# Mutating a minibinder against a bacterial DinB-like protein

The target was a bacterial DinB-like domain-containing protein.

Target sequence: MDARIQLLLQVFDQAYTAPSWHGTPLRGAIRGVSARQALWRPGKNRHSIWDLVLHTAYWKCIVRRRLLRDPGISFPRAGANWPQLPMVKNEAAWRRDRALLENEHRLLRGAIARLDPRELRRRAWRSRWPVDTQVYGIASHDLYHAGQIQLLKRLMRR

Starting minibinder: NEEEPVDAVIEEAHFLQENGDLEQLKKLAKRIKRRIMKTKNPEIKKELMDILMSILRFLKENKQR

All structures and outcomes were computed rather than measured, with effects on binding inferred from predicted complexes and the scores of their interfaces.

## Variant 1: D50->Q

D50->Q, in the binder's third helix, was inferior to the starting design by the score. It replaced a carboxylate with a longer, neutral amide. Neither sequence could be placed reliably on the target, so no contact explained the difference. The starting design remained the parent.

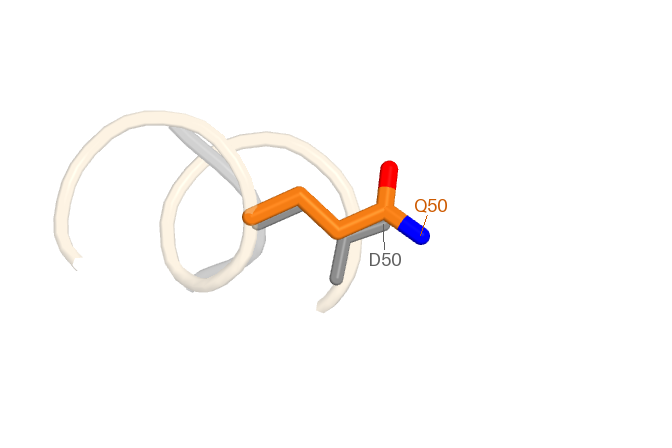
D50->Q with the old binder laid onto the new pose and no target residue near enough to draw; close-ups show old side chains in gray, new ones in orange and target residues in blue. Each close-up shows one of several predicted models, with close polar atoms joined by dashes; the text counts only contacts that most of the models share.

## Variant 2: I10->L

The calculation strongly favored I10->L, in the first helix, and this variant became the parent. A well-defined complex now emerged, with binder L10 resting against target Y58, W59 and I62, an aromatic and aliphatic patch suited to a hydrocarbon side chain.

Leucine and isoleucine are isomers, which pointed to shape rather than size. Leucine branches farther from the backbone and is more readily accommodated in a helix. Either property may have helped, although the uncertain placement of the starting design prevented a direct comparison.

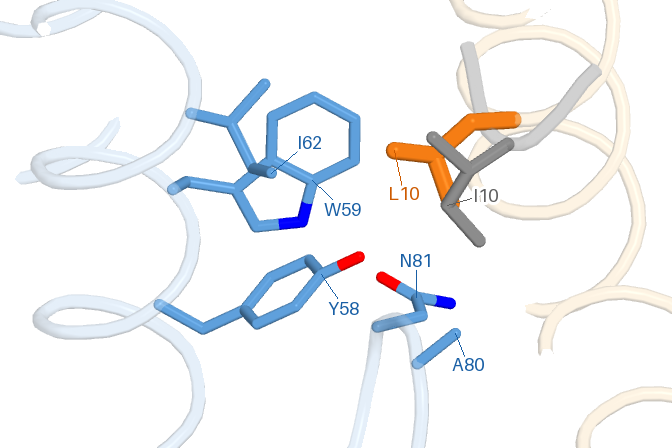
I10->L beside target Y58, W59, I62, A80 and N81.

## Variant 3: E47->D

E47->D was disfavored by the calculation and was not kept. From the third helix, binder E47 had formed salt bridges with target R65 and R126, whereas aspartate only grazed R126. Binder D7 also lost its salt bridge to that arginine. Since the charge was conserved, the likely cause was reach: a side chain shorter by one methylene could not hold its carboxylate in the same place.

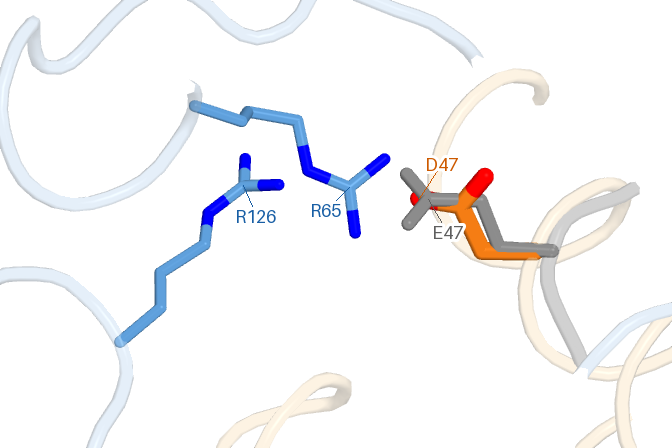
E47->D with target R65 and R126.

## Variant 4: E11->P

E11->P was far inferior to the parent by the score. Binder E11, in the first helix, had lain against target W59, paired with R66 and hydrogen-bonded to S127. With proline, the complex was no longer predicted reliably. Proline offers no such reach and lacks the backbone NH needed for helical hydrogen bonding, so it may also have distorted the helix carrying binder L10.

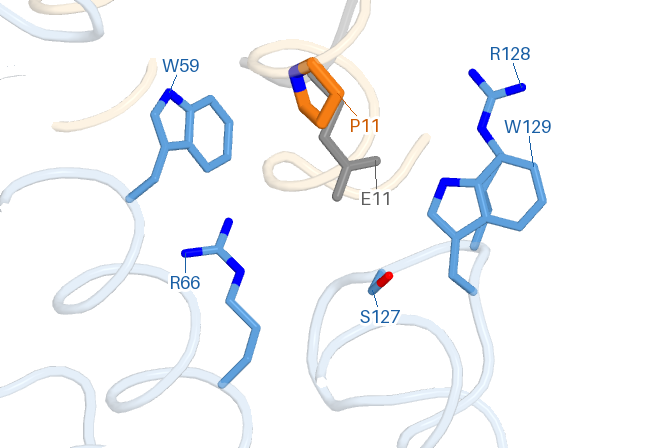
E11->P near target W59, R66, S127, R128 and W129.

## Variant 5: D7->Y

The calculation strongly disfavored D7->Y. Binder D7, early in the first helix, had formed salt bridges with target R65, R66 and R126 and fitted closely against the latter two. The tyrosine variant had no dependable binding mode. A compact anion suited this cluster of arginines, and the bulky, neutral ring probably both removed charge compensation and crowded the site.

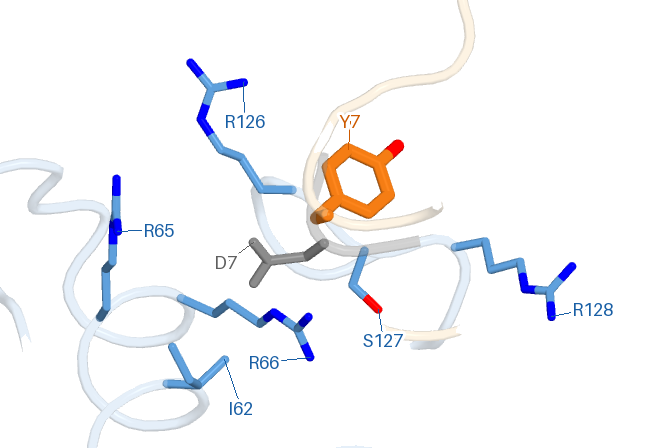
D7->Y among target I62, R65, R66 and R126.

## Variant 6: E18->G

E18->G left the score essentially unchanged, and the parent was retained. Binder E18, late in the first helix, had hydrogen-bonded to target Y144. Glycine made no persistent contact, while binder H14 gained a hydrogen bond to target H141. The bond to Y144 therefore appeared dispensable, or its loss was offset by the new one.

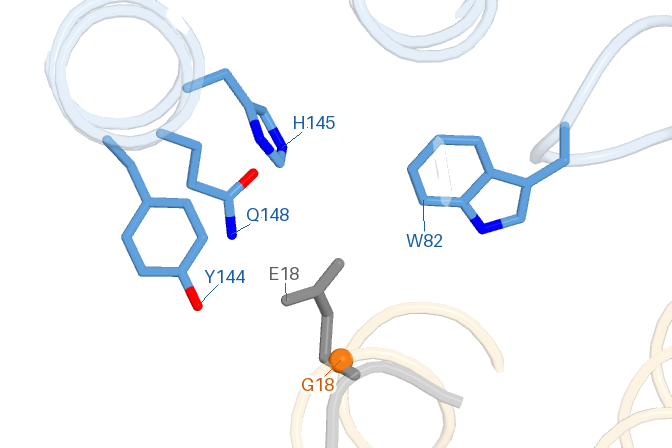
E18->G near target W82, Y144, H145 and Q148.

## Variant 7: E18->M

By the score, E18->M was inferior to the parent. Methionine exchanged the hydrogen bond to target Y144 for nonpolar contact with Y144 and H145, and binder Q17 gained a hydrogen bond to target W82. These contacts did not explain the decline. Nor could the lost bond alone, since glycine had been tolerated. Added packing at this position evidently did not guarantee a better prediction.

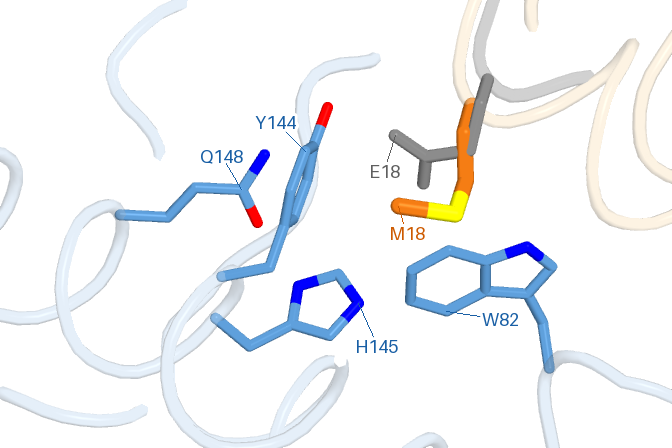
E18->M alongside target W82, Y144, H145 and Q148.

## Variant 8: E4->Q + P5->S + E18->Q + D50->Q

The combination E4->Q + P5->S + E18->Q + D50->Q was disfavored. In the binder's N-terminal loop, E4 had lain along target R128 and formed a salt bridge with it, but Q4 made no lasting contact. Binder S5 stayed against target R126, as proline had, and added a hydrogen bond to its backbone.

Binder Q18 gave up the hydrogen bond to target Y144 and only brushed H141, Y144 and H145. Position 50 remained marginally in touch with target A80, and binder D7 lost its packing against target R66. Removing three negative charges near an arginine-rich surface may have been costly, but the mutations could not be judged separately.

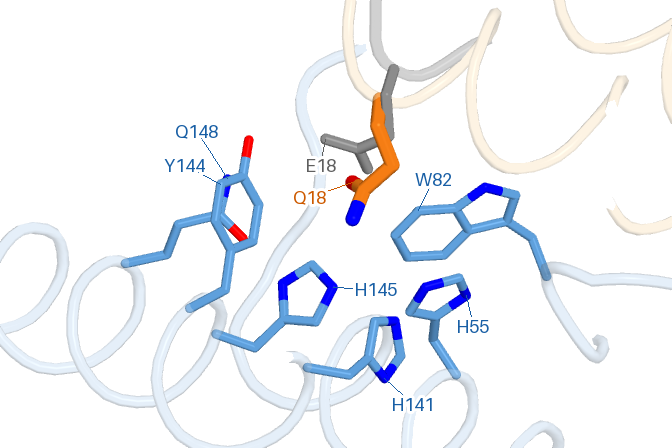
E18->Q near target H141, Y144 and H145.

## Variant 9: R57->K

R57->K, in the third helix, proved inferior by the score. Binder R57 had made only a glancing contact with target Q84, and lysine made no consistent one. The mutation preserved the charge but gave up arginine's reach and flat guanidinium group. So faint a contact was at best a partial explanation.

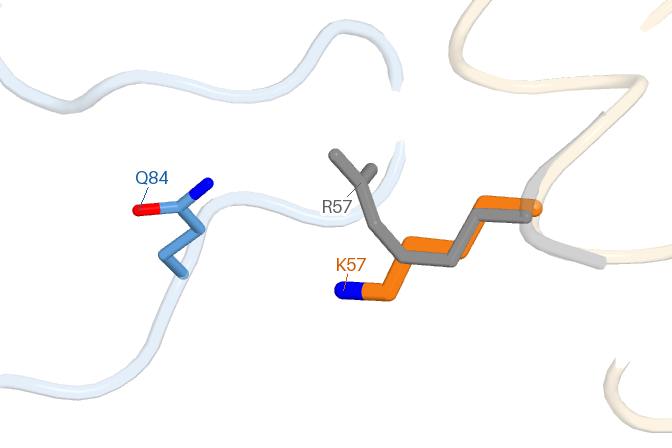
R57->K near target Q84.

## Variant 10: Q17->N

Q17->N was strongly disfavored by the calculation. Binder Q17, in the first helix, had only lightly touched target N81 and W82, yet shortening it left the binder without a reliable placement. The contacts did not account for so large an effect. Asparagine's lower helix propensity may have contributed, though glycine had been accepted at the next position.

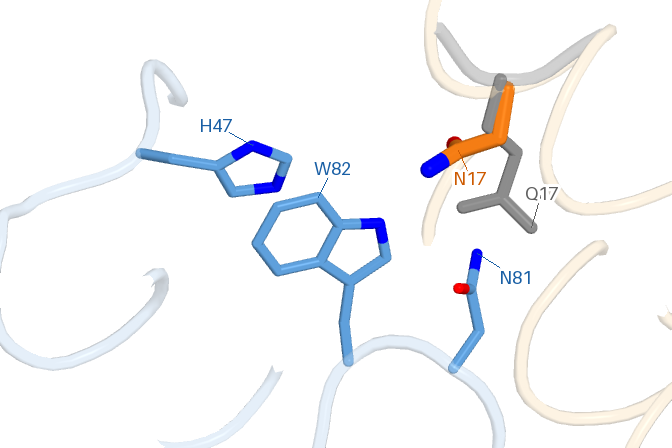
Q17->N, with the variant laid onto the earlier design's pose, near target H47, N81 and W82.

## Variant 11: L10->F + E11->V + E47->D + R57->K

L10->F + E11->V + E47->D + R57->K was far inferior by the score, and the predicted arrangement became uncertain. Phenylalanine put a larger, rigid ring where binder L10 had fitted against target Y58, W59 and I62. Valine removed the long polar side chain with which binder E11 had reached target W59, R66 and S127.

The other two mutations, affecting contacts with target R65, R126 and Q84, had each been disfavored alone. The result thus did not establish how much harm, if any, came from positions 10 and 11.

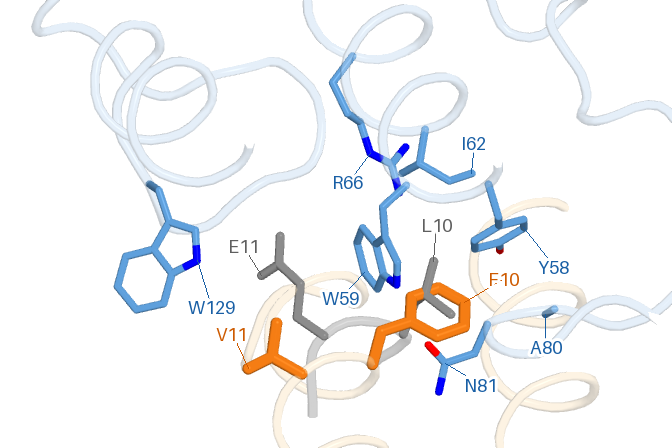
L10->F + E11->V beside target Y58, W59, I62 and R66.

## Variant 12: E61->R

The calculation found little to choose between E61->R and the parent, which stayed in place. Binder position 61, late in the third helix, kept its backbone hydrogen bond to target N45. The new arginine came close to the like charge of target R41, while binder E11 gained packing against target R66. A contact made through the main chain can survive a change of side chain, which plausibly explained the tolerance of charge reversal.

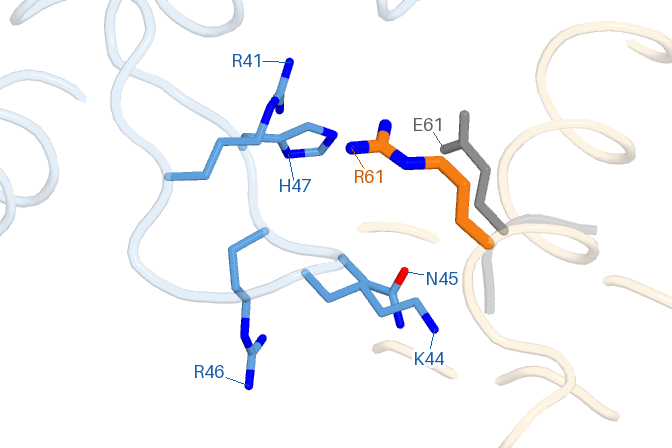
E61->R near target R41, K44, N45 and R46.

## Variant 13: P5->A + A13->R + R57->K + E61->K

The calculation weighed heavily against P5->A + A13->R + R57->K + E61->K, and no trustworthy complex emerged. In the parent, binder P5 had rested on target R126, A13 and R57 had skimmed target N81 and Q84 respectively, and E61 had a backbone hydrogen bond to target N45.

Arginine at position 13 may have crowded the first helix's contact face, and the variant added positive charge opposite a basic surface. Neither explanation was isolated, and R57->K was already unfavorable alone.

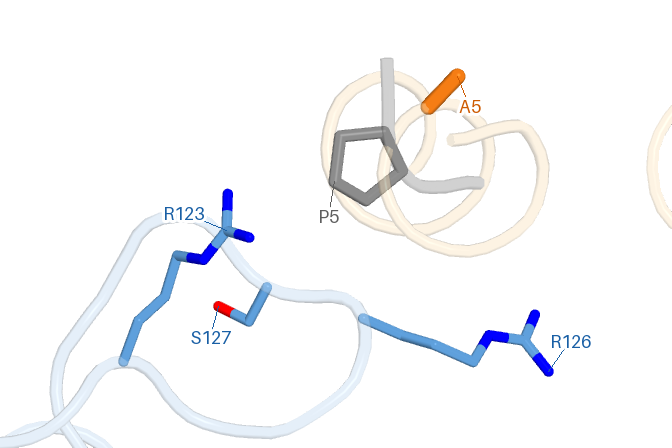
P5->A, with the variant laid onto the earlier design's pose, near target R123, R126 and S127.

## Variant 14: H14->E + E47->D + S54->Q + Q64->K

H14->E + E47->D + S54->Q + Q64->K was greatly inferior by the score and could not be positioned with confidence. Binder H14, in the first helix, had hydrogen-bonded to target H55 and nestled among H55, W59, N81 and H141. Glutamate lacked the ring that suited this largely aromatic site.

Binder S54, in the third helix, had sat against target A80 and hydrogen-bonded to its backbone, a close approach that glutamine may have been too long to keep. E47->D again shortened the partner of target R65 and R126, while binder Q64 had no regular contact to lose. Any of several changes could have caused the decline.

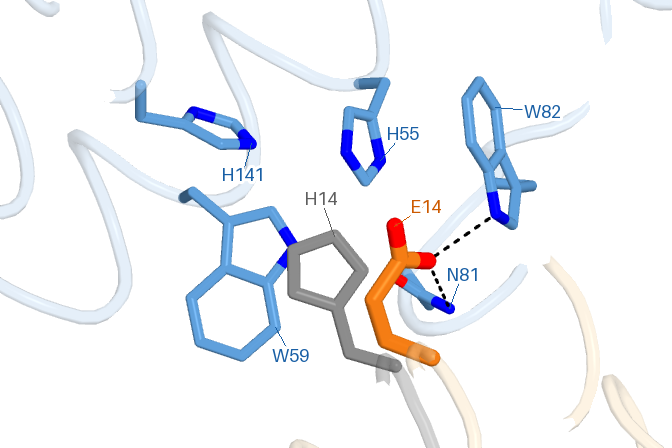
H14->E among target H55, W59, N81, W82 and H141.

## Variant 15: P5->N + E47->I + E61->N + R65->D

The variant P5->N + E47->I + E61->N + R65->D was strongly disfavored. Binder N5 lost proline's contact with target R126, and the nonpolar I47 gave up the salt bridges to target R65 and R126. Binder N61 lay against target N45 in place of the backbone hydrogen bond, while the binder's last residue, now D65, lost its slight contact with target K44 and N45.

Binder D7 and E11 also lost packing against target R66 and W59, respectively. Removal of the position 47 carboxylate was a plausible contributor, given the aspartate result, but was not tested alone.

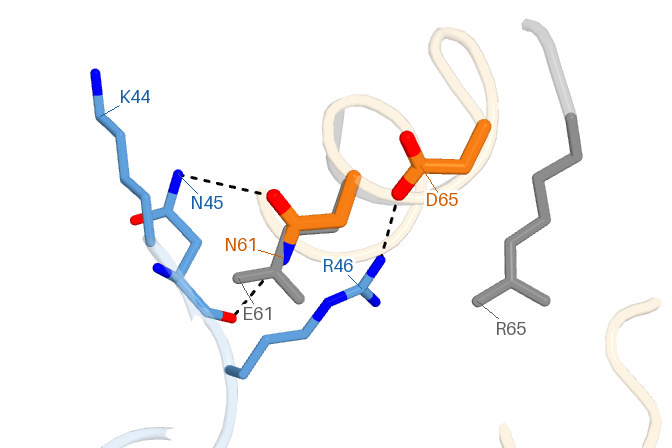
E61->N + R65->D, with the old binder laid onto the new pose, near target K44, N45 and R46.

## Variant 16: E4->F

The score placed E4->F below the parent. Binder E4's salt bridge and packing with target R128 disappeared, and binder H14 lost its packing against target H141. Aromatic rings can stack on arginine, but this phenylalanine found no stable partner. As with glutamine at the same position, removing the charge appeared to release the loop residue from R128.

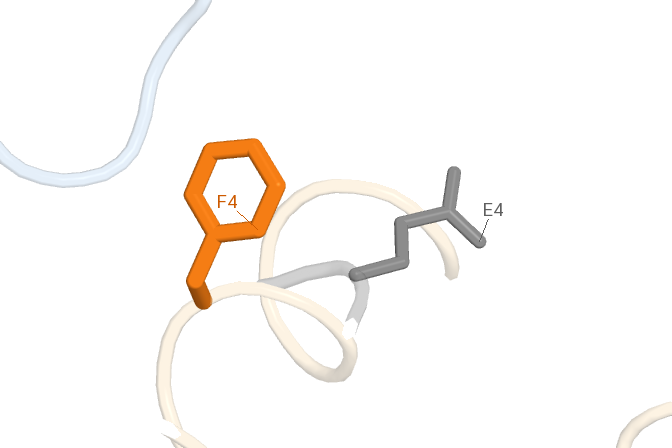
E4->F, with the old binder laid onto the new pose and no target residue close enough to be drawn.

## Variant 17: A8->D + G20->Y + N41->D + E43->D

A8->D + G20->Y + N41->D + E43->D was superior by the score and became the parent. In the first helix, binder D8 kept alanine's contact with target R128 and added a hydrogen bond to its backbone. In the loop after that helix, Y20 lay against target R46 and hydrogen-bonded to the backbone of N45, where glycine had made no lasting contact. Tyrosine suited both roles, offering a flat ring and a hydroxyl.

Binder positions 41, in a loop, and 43, in the third helix, had no persistent target contacts before or after. Binder E11 switched its hydrogen bond from target S127 to W129, and binder H14 lost packing against target H141. The new contacts at positions 8 and 20 offered a reasonable explanation, but no single mutation could be credited.

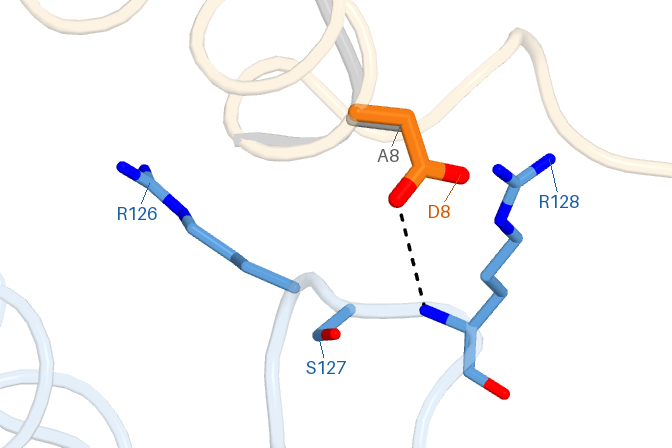
A8->D beside target R126, S127 and R128.

## Variant 18: E11->R

E11->R was far superior by the score and was carried forward as the parent. Binder E11 had touched target W59, formed a salt bridge with R66 and hydrogen-bonded to W129. Arginine retained the W59 contact and instead hydrogen-bonded to target Q134.

The binder's N-terminal segment also adjusted. Its P5 gained contact with target S127 and its V6 with target R126, while its D7 exchanged packing against R126 for a hydrogen bond between the two backbones.

Giving up a salt bridge and adding a cation near target R66 might have seemed unpromising. Arginine, however, can lie along a tryptophan while donating hydrogen bonds at its tip. That fit, together with the neighboring adjustment, probably outweighed the loss.

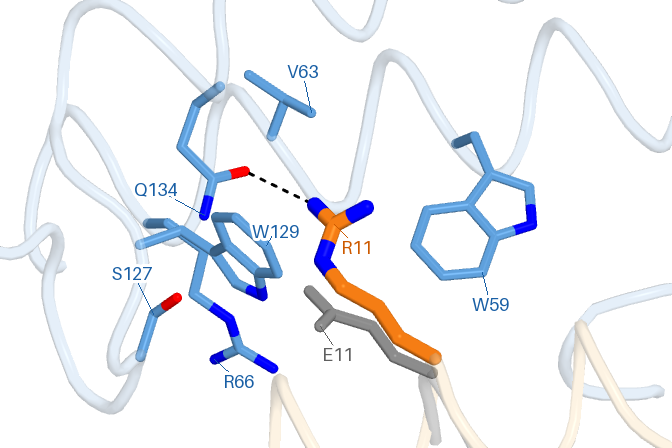
E11->R among target W59, R66, S127, W129 and Q134.

## Variant 19: D43->H

D43->H was sharply disfavored by the calculation and was discarded. Although it had lacked persistent contacts when introduced, binder D43 in the current parent formed salt bridges with target R65 and R126 and touched P71. Histidine kept only the P71 contact. Because packing remained while the ion pairs vanished, negative charge appeared to be this position's main contribution.

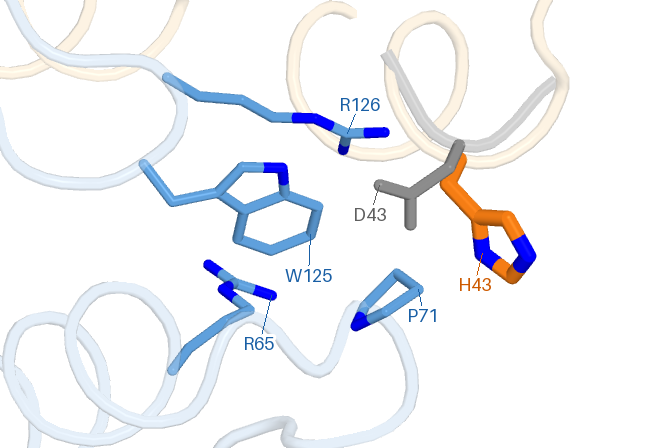
D43->H near target R65, P71, W125 and R126.

## The final design and the target's preferences

The best design was variant 18, which carried A8->D + I10->L + E11->R + G20->Y + N41->D + E43->D relative to the start. It was far superior to the starting design by the score, and its interface was predicted with confidence.

Final minibinder: NEEEPVDDVLREAHFLQENYDLEQLKKLAKRIKRRIMKTKDPDIKKELMDILMSILRFLKENKQR

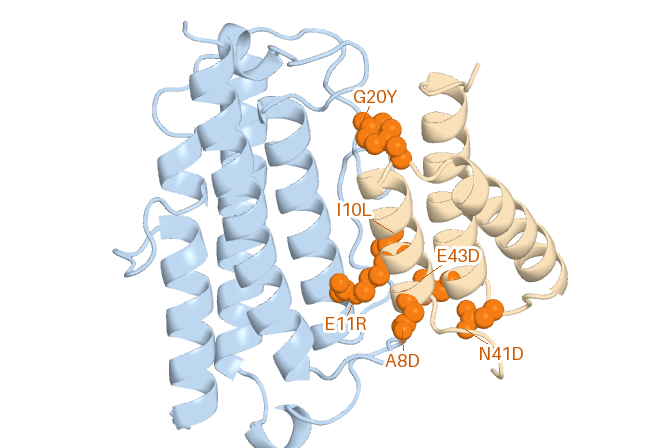
The final complex, with the target in pale blue, the binder in pale orange and side chains that differ from the start as orange spheres.

The predictions favored a first helix fitted closely to the target's aromatic surface. This called for leucine at binder position 10, against target Y58, W59 and I62, and arginine at position 11, against W59 and bonded to Q134. Binder H14 adjoined target H55, W59 and N81, though it was never changed alone. Glutamine was preferred to asparagine at position 17 and ultimately hydrogen-bonded to target N81.

Around target R65, R66 and R126, the predictions favored carboxylates of suitable reach: aspartate at binder positions 7 and 43 and glutamate at 47. In the final model, binder D7 paired with target R66 and hydrogen-bonded to S127 and Q134, and binder D41 added a salt bridge to target R126. Binder D8 and Y20, favored only as part of a group, bonded to the target backbone at R128 and N45. Along the third helix, binder S54 met target A80, and arginine was preferred to lysine at position 57, beside target Q84.

Binder positions 18 and 61 tolerated glycine and arginine respectively, without gain. The predictions argued against methionine at 18, phenylalanine in place of E4, proline at 11, uncharged rings at 7 and 43, and shortening the side chains at 17 and 47.